Q: What is the target, and where does the binder sit on it?

A: It is a HicB-like antitoxin domain protein from Hyphomicrobiales, possibly just one domain of the full protein. The binder, a nanobody, is modelled against a site of strands, loops and an adjoining helical surface. Every structure and outcome here is computed, and none comes from measurement.

Q: The target sequence is: MAGYRIELEPDDDTLMVICPALPEVATFGEDEADARRHAVDAIEEALAARIADGRDLPPFEDGADVVRLPLLTLLKAALYSELRRQGLTRADLVRRLDWKRESVDRLFRLDHASRLDQIEAAMAALGREVDLVVREAA

The starting nanobody is: QWQLVESGGGLVQAGGSLRLSCTASGFDLSGYRMGWYRQTAGNEREWVAFIGINSSTPYADSVKGRFTISRDNAKNTVYLQMNSLKPEDTAVYYCAAGTGYGAILSHWGQGTPVTVSS

Numbering each chain sequentially, without an antibody scheme, what touches what?

A: In CDR3, Ala103 and Leu105 form backbone-to-backbone hydrogen bonds with target Ala26 and Glu24 respectively, while Ile104 rests against target Glu24, Glu45 and Ala46. Binder Trp47, Phe50 and Pro58 gather around target Met16. Binder Arg33 and Tyr37 hydrogen-bond to the target backbone, and binder Ser56 to target Asp11.

Q: Call the best design so far the parent. What happens when the nanobody takes Pro58 to Arg and Ala103 to Leu?

A: Predicted affinity is lower. The design has no reliable pose, so any cause is an inference. Arginine brings charge beside the nonpolar target Met16, and leucine may crowd the place where alanine meets target Ala42.

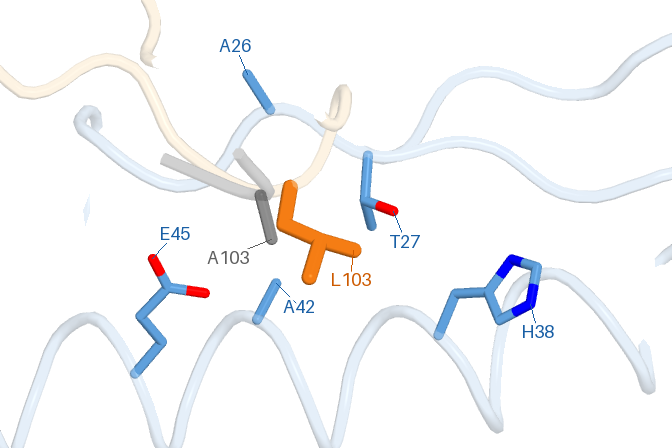
Ala103 to Leu is laid onto the parent's pose near target Ala26 and Ala42, with the old side chain gray, the new one orange and target residues blue. Dashes in these pictures mark polar contacts in a single prediction; only those that persist from model to model count as bonds in the text.

Q: What about Pro58 to Lys with Ile104 to Asn?

A: This pair is expected to reduce affinity, and its placement is uncertain. Isoleucine offers a nonpolar surface to target Ala46 and, plausibly, the carbon stems of target Glu24 and Glu45. Polar asparagine may suit that surface poorly, as may lysine beside target Met16.

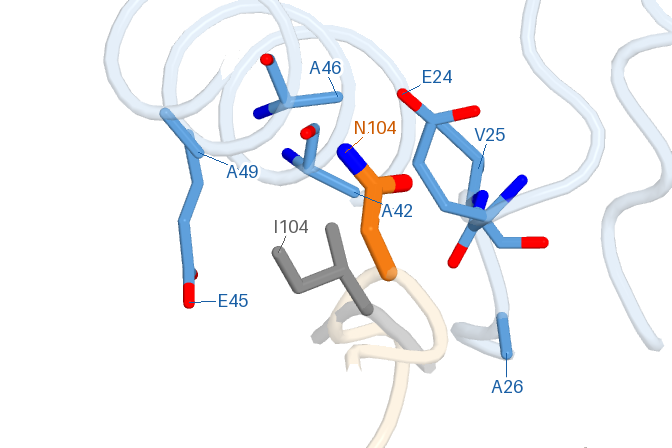
Ile104 to Asn is overlaid on the parent's pose beside target Glu24, Glu45 and Ala46.

Q: And Arg33 to Gln, Pro58 to Ser and Ala103 to Pro?

A: The design has lower predicted affinity, with no dependable pose. Proline lacks a backbone NH, which could upset the pairing with target Ala26. Glutamine may not reach that residue as arginine does, and serine offers target Met16 little nonpolar surface.

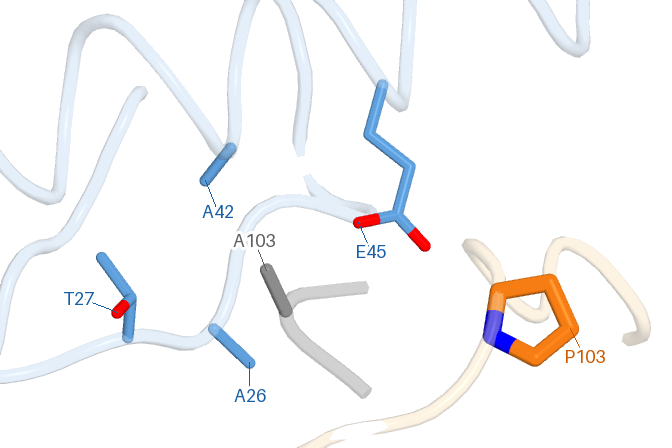
Ala103 to Pro is placed on the parent's pose near target Ala26, Thr27 and Ala42.

Q: How does Ile53 to Val fare with Ile104 to Asn?

A: Affinity is predicted to fall, and the complex cannot be modelled with confidence. Binder Ile53 has no consistent target contact, so suspicion falls on the loss of Ile104's packing, though the two effects are not separated.

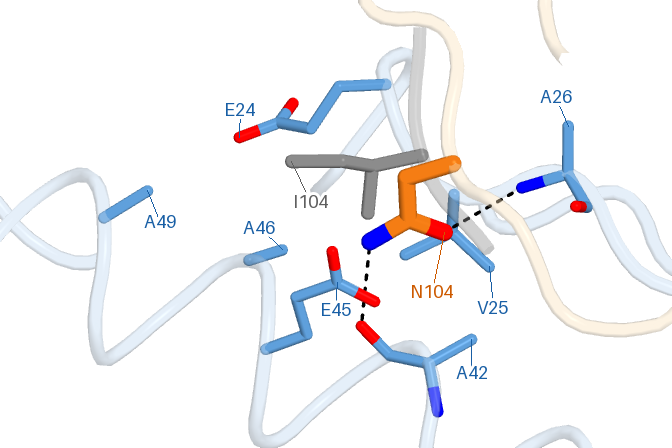
Ile104 to Asn is shown with target Glu24, Ala42, Glu45 and Ala46.

Q: What do Gly100 to Ala and Ala103 to Gly do?

A: They are expected to enhance affinity, and this design becomes the parent. Gly103 gives up alanine's contact with target Ala42, but keeps the pairing with target Ala26 and adds a hydrogen bond from its backbone to target Glu45. Binder Trp108 now meets target Glu24. Glycine may let CDR3 settle more snugly, although position 100, without a steady contact before or after, could also shape the loop.

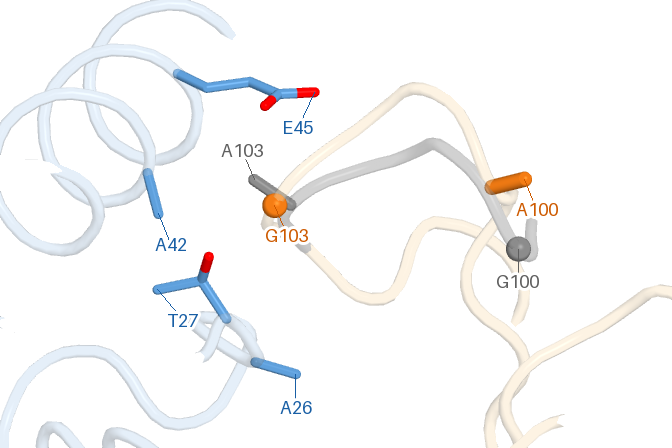
Ala103 to Gly and Gly100 to Ala appear with target Ala26, Thr27, Ala42 and Glu45.

Q: What follows from Pro58 to Ile and Leu105 to Ile?

A: Predicted affinity is higher, and both are carried forward. Ile58 retains the contact with target Met16 and also reaches target Asp11. Ile105 preserves leucine's backbone bond to target Glu24 and its contact with target Ala26, and now lies against Glu24 as well. Elsewhere, binder Glu44 meets target Pro23, and the Gly103 backbone gains a hydrogen bond to target Thr27. Isoleucine's shape may fit these surfaces better, but the credit belongs to the pair.

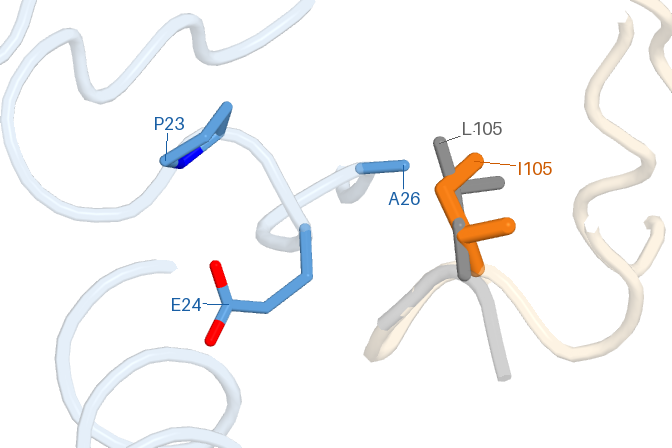
Leu105 to Ile is shown beside target Pro23, Glu24 and Ala26.

Q: How about Phe50 to Met, Ile58 to Leu and Gly102 to Ala?

A: Predicted affinity is much lower, and no trustworthy pose emerges. In the parent, Phe50 and Ile58 both press against target Met16. Their replacements are still hydrophobic, so shape may matter there. Alternatively, Gly102, which only grazes target Ala26, Thr27 and Phe28, may allow a bend that alanine resists.

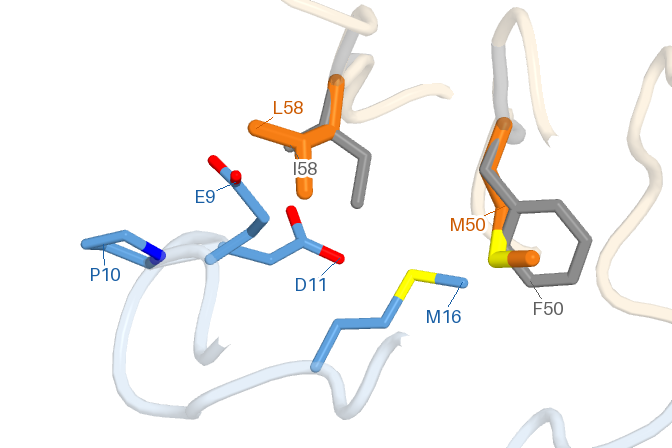
Ile58 to Leu and Phe50 to Met are laid onto the parent's pose near target Asp11 and Met16.

Q: And Gly102 to Ser with Ile104 to Asn?

A: Together they are expected to reduce affinity sharply. The new contacts are uncertain, but serine could restrict the CDR3 backbone while asparagine weakens the packing against target Glu24, Glu45 and Ala46.

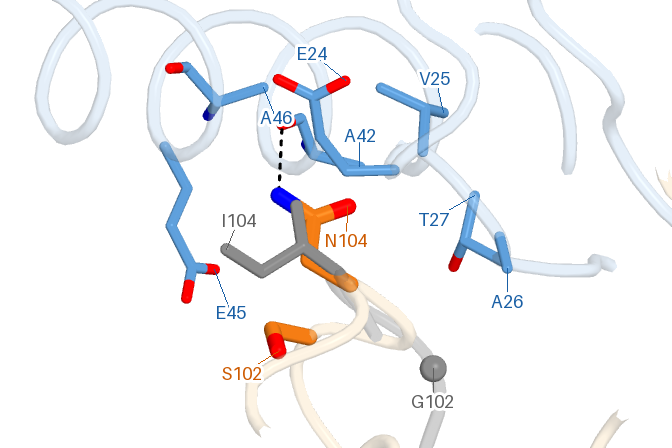
Ile104 to Asn and Gly102 to Ser appear with target Glu24, Ala26, Thr27 and Glu45.

Q: What is the effect of Phe50 to Asp and Ser56 to Met?

A: A large drop in affinity is predicted, with no reliable placement. Aspartate swaps the aromatic ring next to target Met16 for a negative charge, near an already acidic part of the target. Methionine cannot donate serine's side-chain hydrogen bond to target Asp11. Either could be costly.

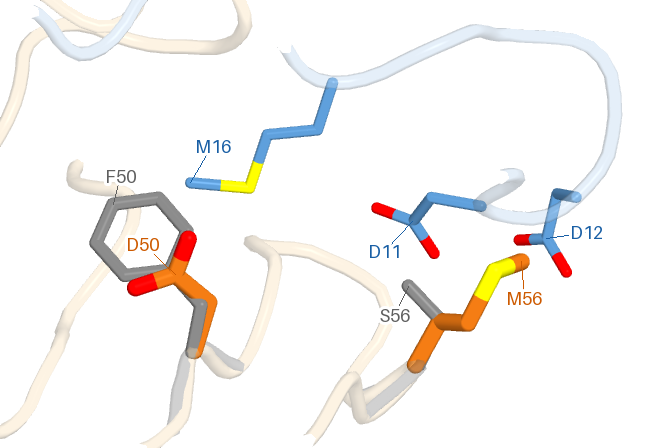
Ser56 to Met and Phe50 to Asp are overlaid on the parent's pose by target Asp11, Asp12 and Met16.

Q: What about Ile58 to Lys with Ile104 to Asn?

A: Predicted affinity is far below the parent's, and the pose is unresolved. Lysine might seem a good partner for target Asp11, but Ile58 also covers target Met16. The design probably gives up nonpolar packing both there and against the target helix.

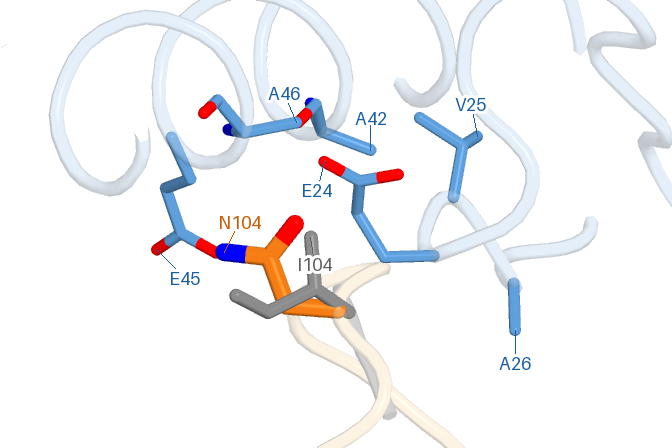
Ile104 to Asn is drawn among target Glu24, Ala26, Glu45 and Ala46.

Q: How do Arg33 to Asn and Ser56 to Thr fare?

A: They are expected to reduce affinity greatly, and the model finds no convincing arrangement. In this parent Arg33 lies against target Phe28, which the shorter asparagine may not reach. Threonine keeps a hydroxyl, but its extra methyl could disturb the hydrogen bond to target Asp11.

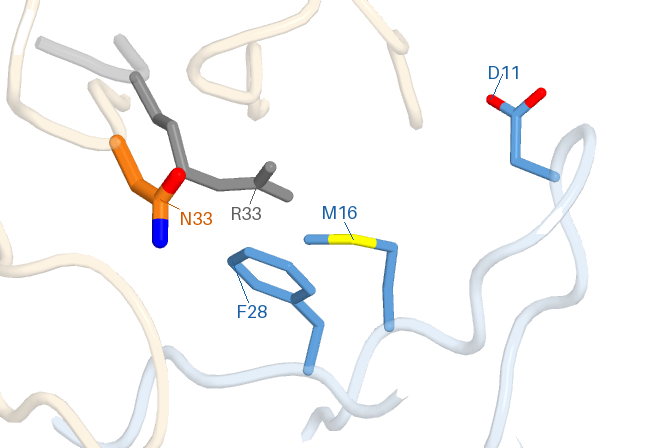
Arg33 to Asn is shown with target Asp11, Met16 and Phe28.

Q: What happens with Asp28 to Thr, Gly52 to Ser and Tyr101 to Lys?

A: Predicted affinity is higher, so all three enter the parent. Ser52 now brushes target Asp11, and binder Ser56 gains a hydrogen bond to target Asp12. Lys101 skims target Thr27 and Phe28, where tyrosine skims only Phe28, and binder position 28 has no lasting contact either way. Removing an acid and adding a base may also suit this acidic site, though no substitution can be singled out.

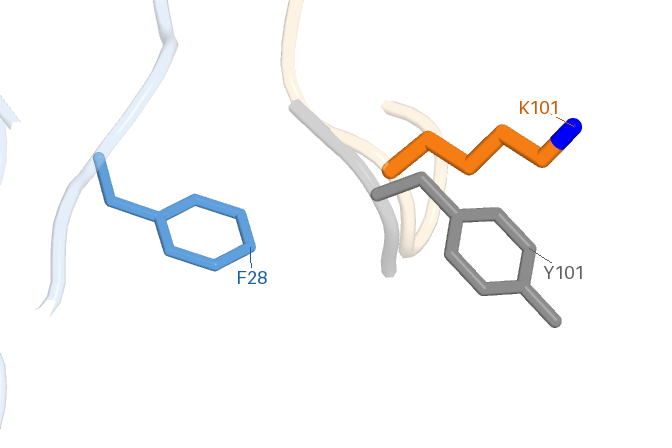
Tyr101 to Lys is shown beside target Phe28.

Q: And Met34 to Leu with Gly98 to Ala?

A: This design is expected to have lower affinity. Neither position steadily touches the target before or after, yet the hydrogen bond from binder Gly103 to target Thr27 disappears. That suggests an indirect shift in how CDR3 is held.

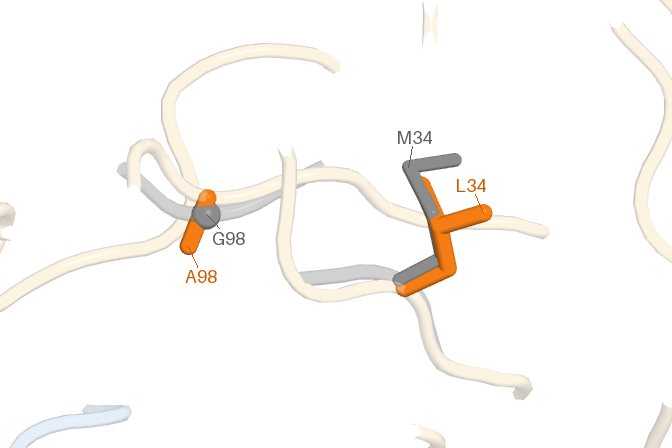
Met34 to Leu and Gly98 to Ala are shown, with no target residue close enough to draw.

Q: What do Leu29 to Phe, Ile53 to Thr and Asn54 to Ser give?

A: Predicted affinity is lower. None of these residues, old or new, keeps in contact with the target, and binder Tyr37 even gains packing against target Pro23. The contacts do not explain this result.

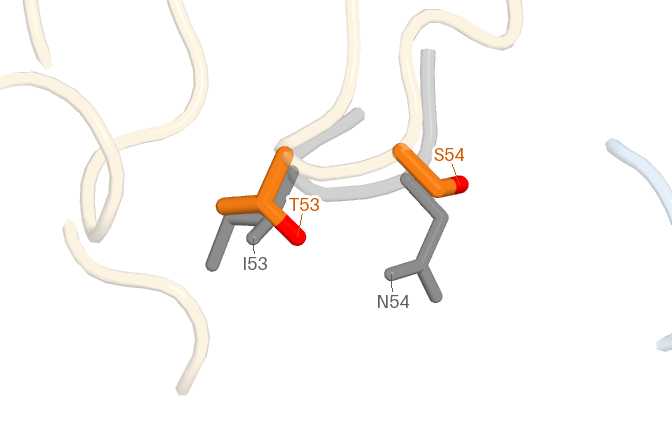
Asn54 to Ser and Ile53 to Thr are shown, with no target residue within drawing range.

Q: How about Ser56 to Tyr, Lys101 to Arg and Gly103 to Ala?

A: Affinity is predicted to be much lower, and the binding geometry is unclear. Bulky tyrosine probably cannot reproduce serine's hydrogen bonds to target Asp11 and Asp12. Alanine returns a methyl to where the binder backbone meets target Ala26 and Thr27. Arginine preserves the charge at 101, but its effect is not isolated.

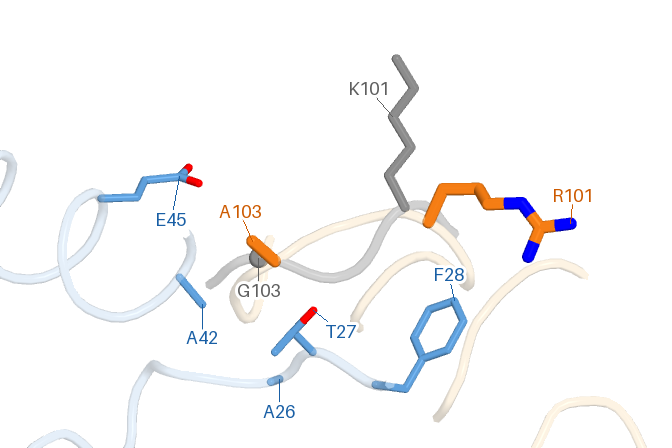
Gly103 to Ala and Lys101 to Arg appear with target Ala26, Thr27, Phe28 and Ala42.

Q: Which design is best overall?

A: It combines Asp28 to Thr, Gly52 to Ser, Pro58 to Ile, Gly100 to Ala, Tyr101 to Lys, Ala103 to Gly and Leu105 to Ile. Its predicted affinity is far higher than the starting nanobody's, and its interface is modelled with moderate confidence.

Its sequence is: QWQLVESGGGLVQAGGSLRLSCTASGFTLSGYRMGWYRQTAGNEREWVAFISINSSTIYADSVKGRFTISRDNAKNTVYLQMNSLKPEDTAVYYCAAGTAKGGIISHWGQGTPVTVSS

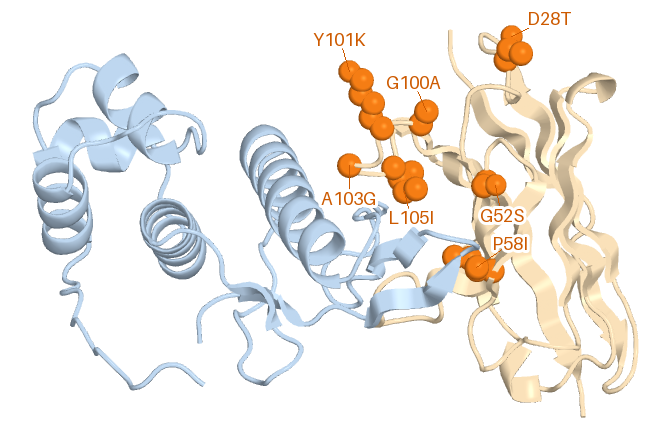
The whole final complex has the target in pale blue and the binder in pale orange, with side chains that differ from the start as orange spheres.

Q: What does this target want from a binder?

A: The predictions favor a CDR3 whose backbone hydrogen-bonds to target Glu24, Ala26 and Thr27, with glycine at binder positions 102 and 103 and isoleucine at 104 and 105. They also favor nonpolar cover for target Met16 from binder Phe50 and Ile58, with binder Trp47 against target Glu9 and Ile18. A small hydroxyl side chain, binder Ser56, suits target Asp11 and Asp12, while the long binder Arg33 reaches target Ala26 and Phe28.

They disfavor designs with asparagine at binder position 104, charge at 50 or 58, larger residues at 56, 102 or 103, or a shorter one at 33. Because the substitutions come in groups, each of these preferences remains an inference.